Student: An exposed phenylalanine, set among acidic residues, marks this site on a bacterial integron gene cassette protein.

The target sequence is: MNYKVKLSLIVRDVDKTCFCSGSKELNLPFAPFSGLRLHEEMQVYTLAAVGWADHEQCFYGSIEISEELLPDGDLIDMDFLVETAKSTGWVGFNKIHKAQV

The starting minibinder, 92 residues long, is: SYEGLSEKEKDQIEKPVQFPFFLKGLPRFINAISGYPIETIRRSLRQALKLFNKNYGLNKEEMEQIRELAKSLGNPDVLKIISDTLEEIEAQ

Predicted complex (target, then binder):
Amino acid sequence: MNYKVKLSLIVRDVDKTCFCSGSKELNLPFAPFSGLRLHEEMQVYTLAAVGWADHEQCFYGSIEISEELLPDGDLIDMDFLVETAKSTGWVGFNKIHKAQV
Amino acid sequence: SYEGLSEKEKDQIEKPVQFPFFLKGLPRFINAISGYPIETIRRSLRQALKLFNKNYGLNKEEMEQIRELAKSLGNPDVLKIISDTLEEIEAQ
Repeated sequence: MNYKVKLSLIVRDVDKTCFCSGSKELNLPFAPFSGLRLHEEMQVYTLAAVGWADHEQCFYGSIEISEELLPDGDLIDMDFLVETAKSTGWVGFNKIHKAQV
Repeated sequence: SYEGLSEKEKDQIEKPVQFPFFLKGLPRFINAISGYPIETIRRSLRQALKLFNKNYGLNKEEMEQIRELAKSLGNPDVLKIISDTLEEIEAQ
């Protein structure tokens, strides 16, 4: 009845020069698809890529979010985005990586 | 963003803030973080209110509930941060 889904979340800085990543596993009552919006308590995550991992017998999905400079000058920064994700069961985000262009 | 910060500031930004339990929505986030030092709280509270408003919107009743929660915690600095941020949101 449920579909196992393994999600990857990439959090990038505002300039896209570095990132960190985490993961979450969940079950959905339907097969996931690209563009699916996952509404959590504070954040909306939109699946960009979805695939079937045949060797694991599960779906996977990828999500990217970034820091956001708001019109008033406030920054929604990486630390806050990571802590928001951790508060709803995402794990990881252990290392900041430099992005390759 | 990241590039203009001192090395000490970069260290603090790169360290994830740990929250003690799974939060469901803005009122629970405010309650969970209100016991931290005020400098840690200020940025987190402002970001939480503004992110929540961007994603879901805050109506007048919800803003009043948030003000009442802030009053109940007994920390005037937290109440001021929340009140000022809600006024900024209303002005937009």

Binder Phe52, on helix 2, rests against target Met42. Does Phe52His sacrifice binding strength?

Tutor: Every structure and effect here comes from comparing computed models, not from measurement. Yes, predicted strength falls sharply, and the variant finds no reliable pose. Polar histidine probably makes a poor partner for methionine.

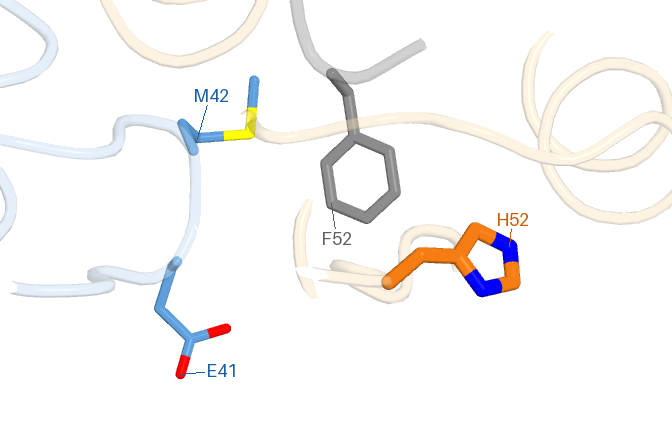
Phe52His laid onto the earlier pose, with the old side chain gray, the new one orange, and target Glu41 and Met42 blue. Here and below, any dashes link polar atoms that lie close in one sampled model; the text follows the consensus of the predictions, so the two can differ.

Student: Binder Gln47 touches target Leu75, Ile76 and Phe80, and hydrogen-bonds to Asp77's backbone and side chain. What does Gln47Asp do?

Tutor: It greatly weakens predicted binding, leaving no trustworthy pose. Aspartate is shorter, cannot donate those bonds, and probably repels Asp77.

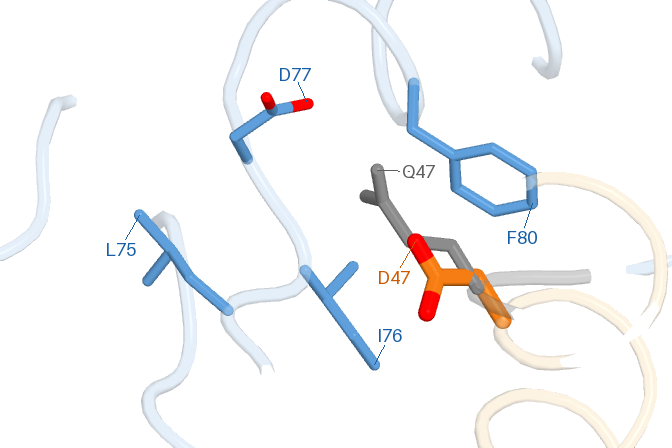
Gln47Asp with target Leu75, Ile76, Asp77 and Phe80.

Student: Binder Phe22, on helix 1, has no consistent contact. Is Phe22Val a gain or a loss?

Tutor: Seemingly neither, by prediction. The pose shifts, and valine only grazes target Glu41.

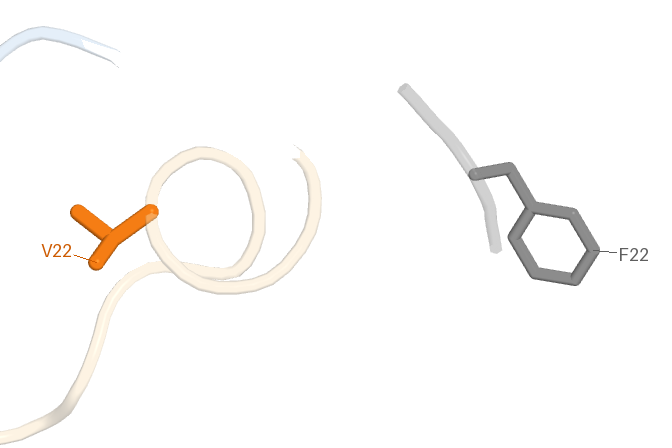
Phe22Val, with the old binder laid onto the new pose.

Student: What's the likely effect of Glu3Met, at a binder loop position with no regular target partner?

Tutor: No real change is predicted. Methionine finds no partner either.

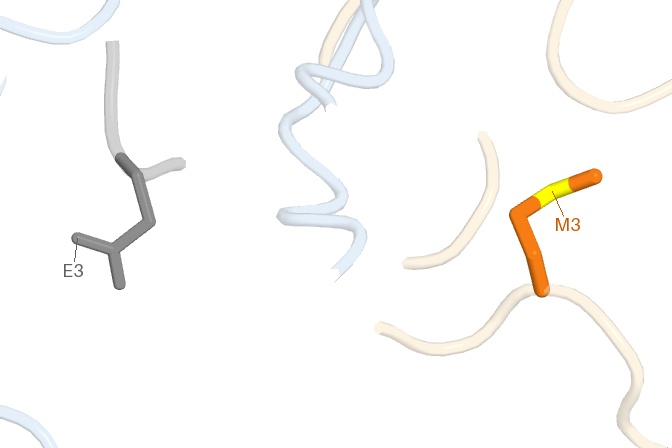
Glu3Met, with no target residue close enough to draw.

Student: Binder Phe19, on helix 1, also lacks a lasting contact. Does Phe19His cost any strength?

Tutor: No, modelled strength is preserved. The binder moves, but histidine stays unengaged.

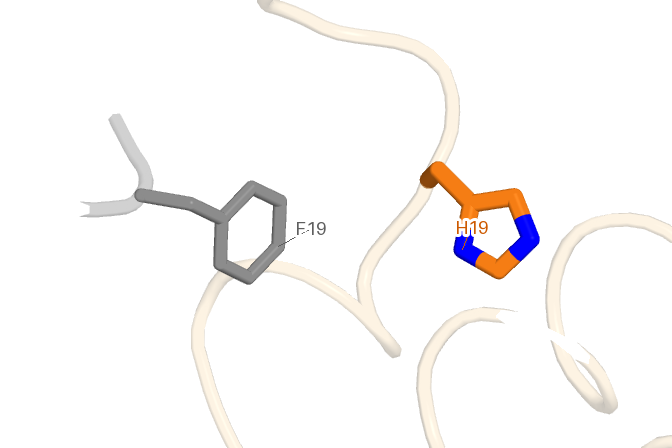
Phe19His, with the old binder laid onto the new pose.

Student: Binder Ser44, on helix 2, brushes target Phe80. What does Ser44Val do?

Tutor: Predicted binding holds steady. Valine packs against Phe80 in a shifted pose, where binder Glu7 and Asp11 form salt bridges with target Arg37 but several contacts with target Met42 disappear. These changes may cancel.

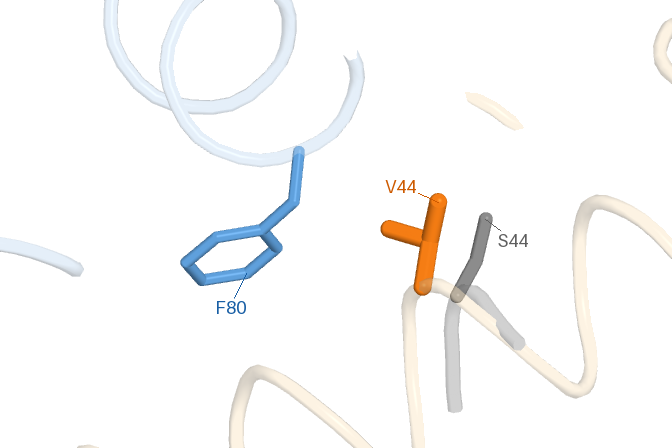
Ser44Val with target Phe80.

Student: Back at the binder's unengaged Glu3, is Glu3Trp a gain or a loss?

Tutor: Seemingly a wash in the models. The pose changes and tryptophan lies against target Phe80, Glu83 and Thr84, so added contact need not bring a benefit.

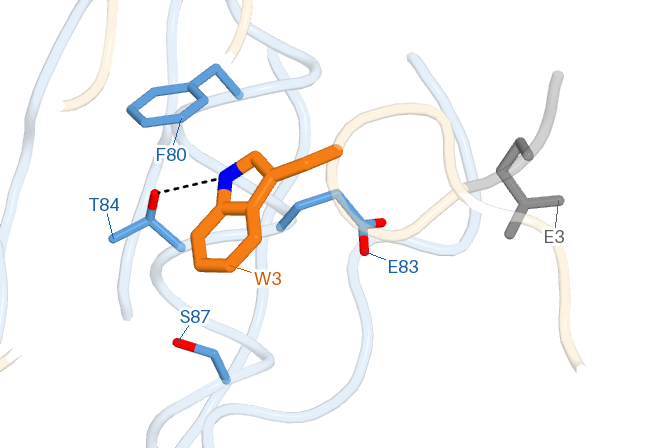
Glu3Trp with target Phe80, Glu83, Thr84 and Ser87.

Student: Ser1, at the binder's tip, makes no stable contact. What's the likely effect of Ser1Arg?

Tutor: No real change is expected. The pose shifts, but arginine pairs with none of the target's acids.

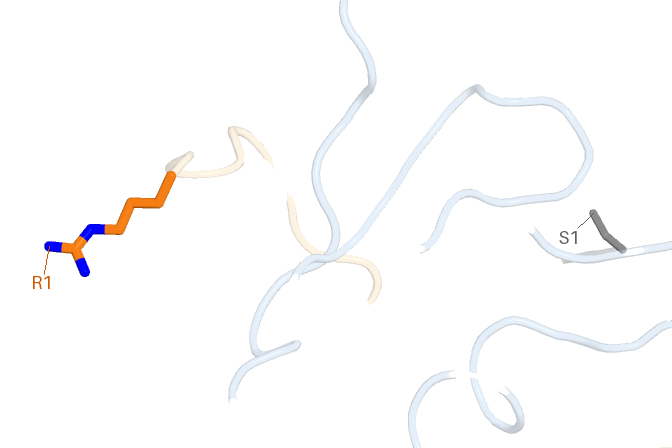
Ser1Arg, with no target residue close enough to draw.

Student: Binder Tyr36, in the loop between helices 1 and 2, has no steady partner. Does Tyr36Lys sacrifice strength?

Tutor: No, predicted strength improves greatly, making this the best design so far. Lysine packs against target Glu83 and forms a salt bridge with it. The binder resettles, bringing its Glu7, Asp11 and Glu14 to target Arg37 while giving up some packing on target Met42, Leu70 and Phe80. Charge pairing at two separate places plausibly stabilizes this pose.

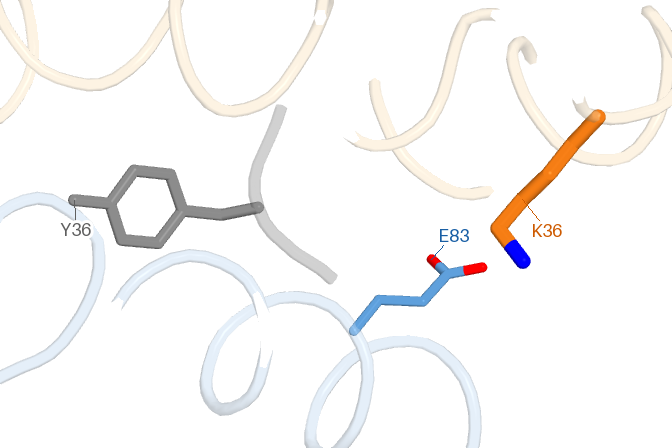
Tyr36Lys with target Glu83.

Student: With Lys36 carried forward, binder Arg28 on helix 1 forms a salt bridge with target Glu41. What does Arg28Thr do?

Tutor: It weakens predicted binding. Threonine merely skims target Ser87, and binder Gln47 loses a hydrogen bond to target Asp77. The likely cause is that a short, neutral side chain cannot replace the bridge.

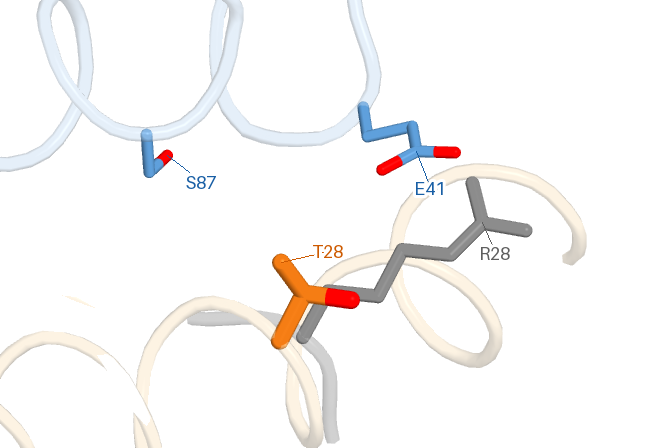
Arg28Thr with target Glu41 and Ser87.

Student: Binder Ala48, on helix 2, sits against target Phe80. Is Ala48Met a gain or a loss?

Tutor: Seemingly a loss, as modelled. Methionine reaches both Met42 and Phe80 on the target, but binder Gln18 loses its hydrogen bonds to target His39 and the Glu40 backbone, and binder Phe29 leaves target Glu83. The bulk may disturb a close fit.

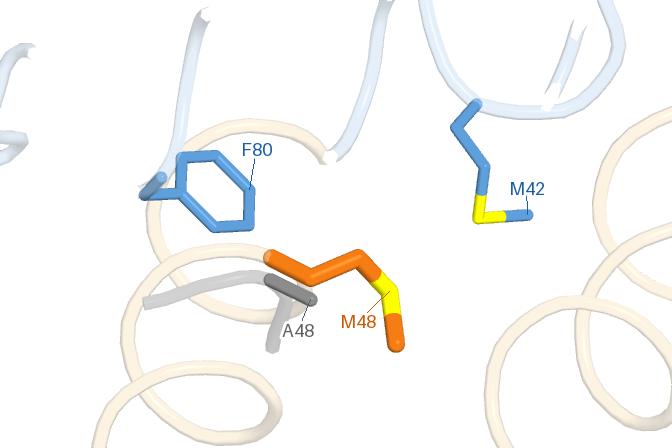
Ala48Met with target Met42 and Phe80.

Student: Binder Phe21, on helix 1, leans on target His39. What's the likely effect of Phe21Leu?

Tutor: A gain is predicted, and it joins Tyr36Lys in the best design so far. Leucine touches target Glu41 as well as His39, perhaps fitting there better than a rigid ring. The gain comes even though binder Gln47 loses its bond to the side chain of target Asp77.

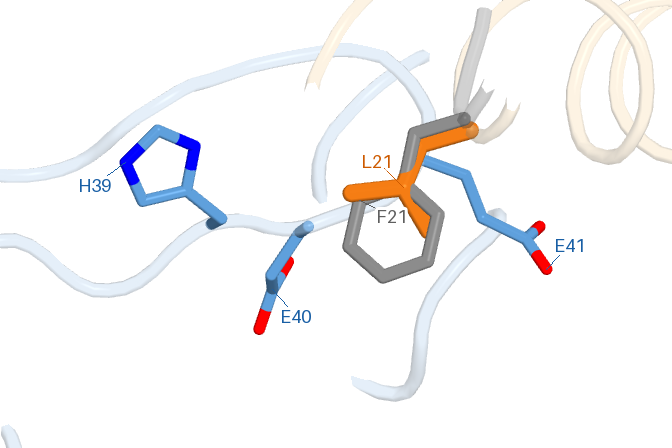
Phe21Leu with target His39, Glu40 and Glu41.

Student: Binder Gln47 still touches target Ile76 and Phe80 and bonds to the Asp77 backbone. Does Gln47Ile sacrifice strength?

Tutor: Yes, computed strength drops. Isoleucine keeps both packing partners, but its side chain cannot hydrogen-bond. That suggests the backbone bond matters, which also fits the aspartate result.

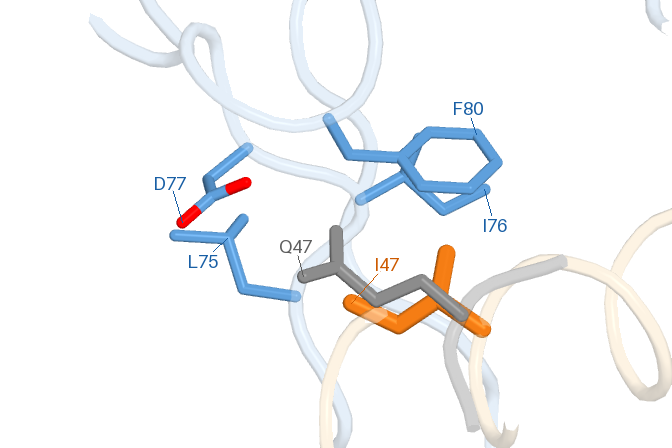
Gln47Ile with target Leu75, Ile76, Asp77 and Phe80.

Student: Binder Ser44 still only grazes target Phe80. What does Ser44Leu do?

Tutor: It strengthens predicted binding and is kept in the best design so far. Leucine covers target Asp79 and Phe80. Nearby, binder Arg43 gains a salt bridge to Asp79, binder Gln47 regains its bond to target Asp77, and binder Leu51 returns to Phe80. Leucine's reach may seat helix 2 better than valine's, though valine's result comes from an earlier design.

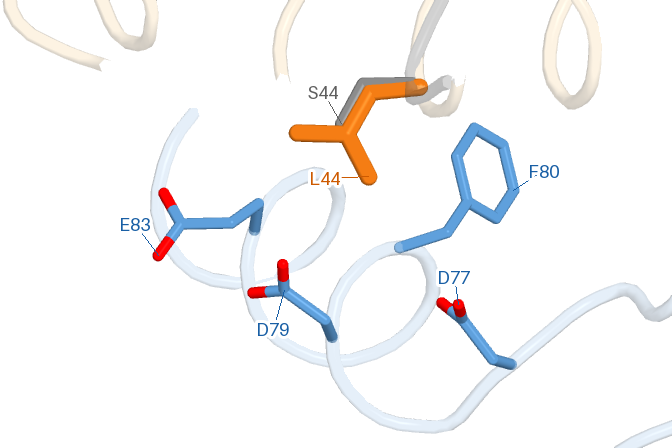
Ser44Leu with target Asp77, Asp79, Phe80 and Glu83.

Student: With that leucine on target Asp79 and Phe80, is Leu44Tyr a gain or a loss?

Tutor: Seemingly neither in the predictions, so leucine stays. Tyrosine keeps both partners and adds target Glu83, while binder Leu51 slips off Phe80. Either large side chain appears to fill the space adequately.

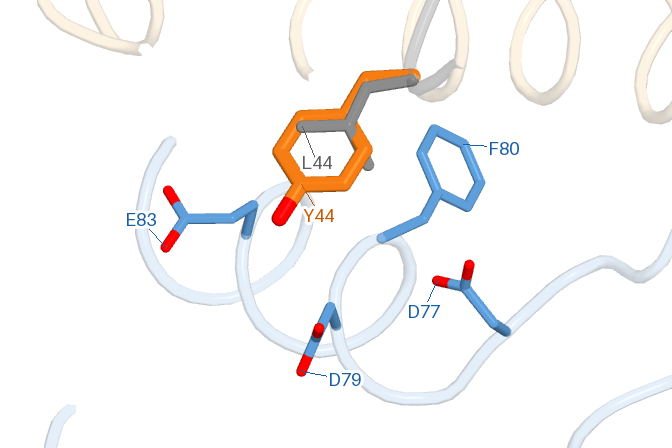
Leu44Tyr with target Asp77, Asp79, Phe80 and Glu83.

Student: Binder Glu88, on helix 4, lies near the like charge of target Asp72. What's the likely effect of Glu88Gly?

Tutor: Likely no real change in computed binding. Glycine removes the close approach of negative charges, so that repulsion may cost little.

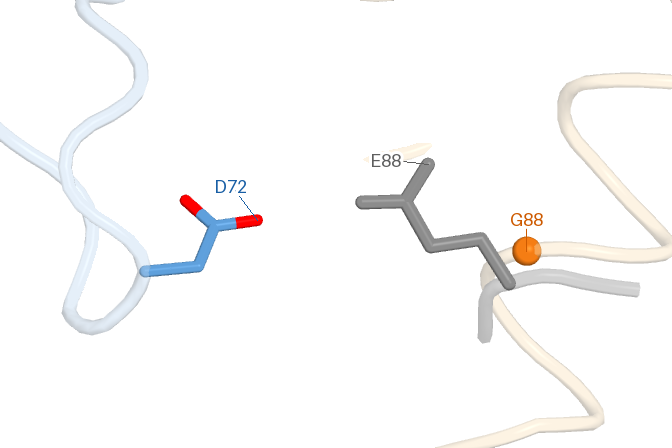
Glu88Gly with target Asp72.

Student: Binder Leu69, on helix 3, has no persistent target contact. Does Leu69Phe give up strength?

Tutor: No, predicted strength is preserved. Phenylalanine also stays clear of the target, and a new contact between binder Ile33 and target Glu83 makes no evident difference.

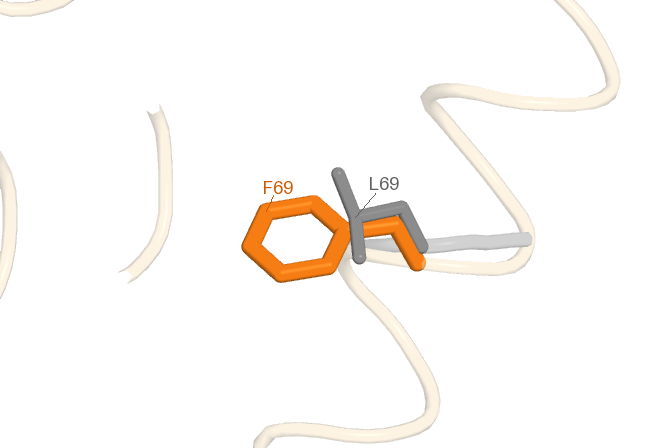
Leu69Phe, with no target residue close enough to draw.

Student: Binder Leu51, on helix 2, nestles against target Ile76 and Phe80. What does Leu51Tyr do?

Tutor: Nothing notable happens to modelled binding. Tyrosine keeps those contacts and adds target Gln43, so there seems to be room for a ring but no need for one.

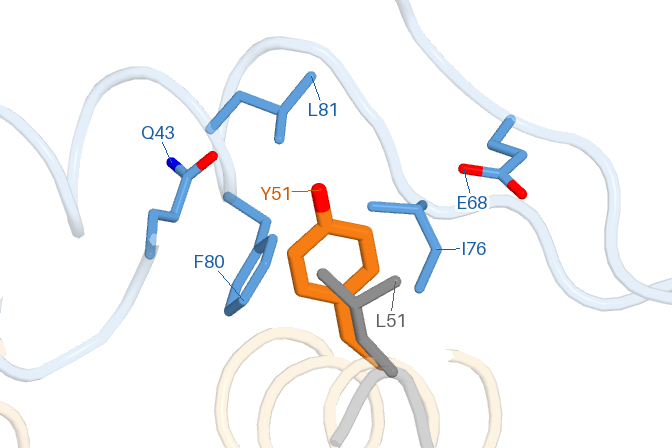
Leu51Tyr with target Gln43, Glu68, Ile76, Phe80 and Leu81.

Student: Binder Glu14, on helix 1, touches target Arg37 and His39, forming a salt bridge with the arginine. Is Glu14Asp a gain or a loss?

Tutor: The prediction suggests a wash. Aspartate keeps the bridge and the His39 contact, although binder Gln18 loses a bond to the backbone of target Glu41. The shorter acid apparently reaches far enough.

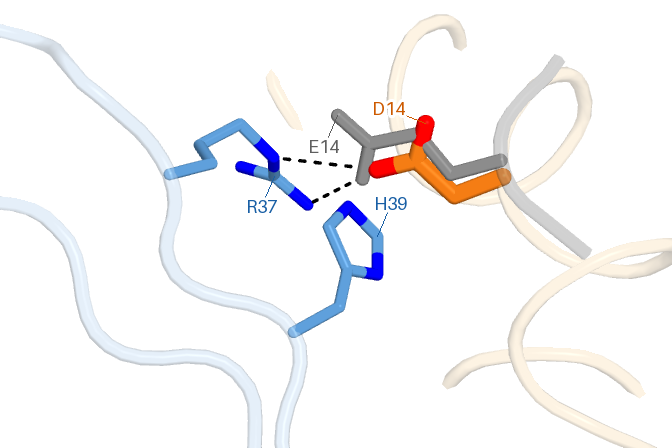
Glu14Asp with target Arg37 and His39.

Student: Which candidate is best overall?

Tutor: Tyr36Lys + Phe21Leu + Ser44Leu, which has a confidently modelled interface and is predicted to bind far better than the start.

Its sequence is: SYEGLSEKEKDQIEKPVQFPLFLKGLPRFINAISGKPIETIRRLLRQALKLFNKNYGLNKEEMEQIRELAKSLGNPDVLKIISDTLEEIEAQ

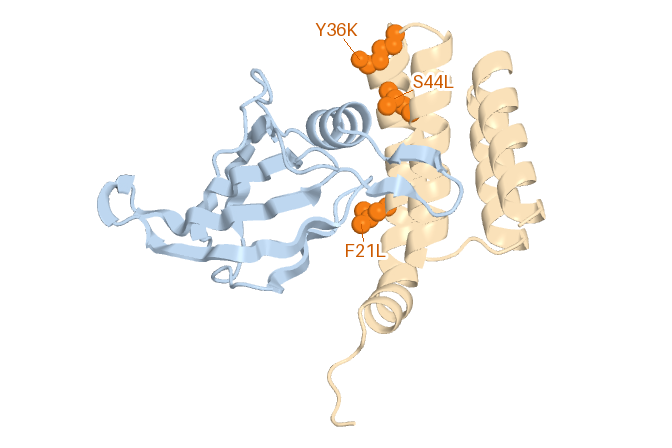
The final complex, with the target pale blue, the binder pale orange, and side chains that differ from the start as orange spheres.

Student: What does this target want from a binder?

Tutor: The predictions favor nonpolar packing around target Phe80, supplied by binder Phe29, Leu44, Ala48 and Leu51. Size depends on the position: 44 and 51 accept leucine or tyrosine, while 48 does better with alanine than methionine. Beside them, binder Gln47 combines packing with hydrogen bonds to target Asp77.

Around that patch, they favor complementary charges. Binder Lys36 meets target Glu83, binder Arg28 meets target Glu41, and the binder's Arg43, Arg46, Lys50 and Lys54 line the target's acids from Glu68 to Asp79. Target Arg37 takes acidic partners at binder positions 11 and 14, while target His39 takes a hydrogen bond from binder Gln18 and packing from binder Leu21.

The models argue against aspartate or isoleucine at binder position 47, losing the arginine at 28, and adding bulk at 48. Histidine at 52 is also very costly in the starting design, although Phe52 is not among the final contacts. Mutations that neither make nor break a target contact of their own are predicted to change little.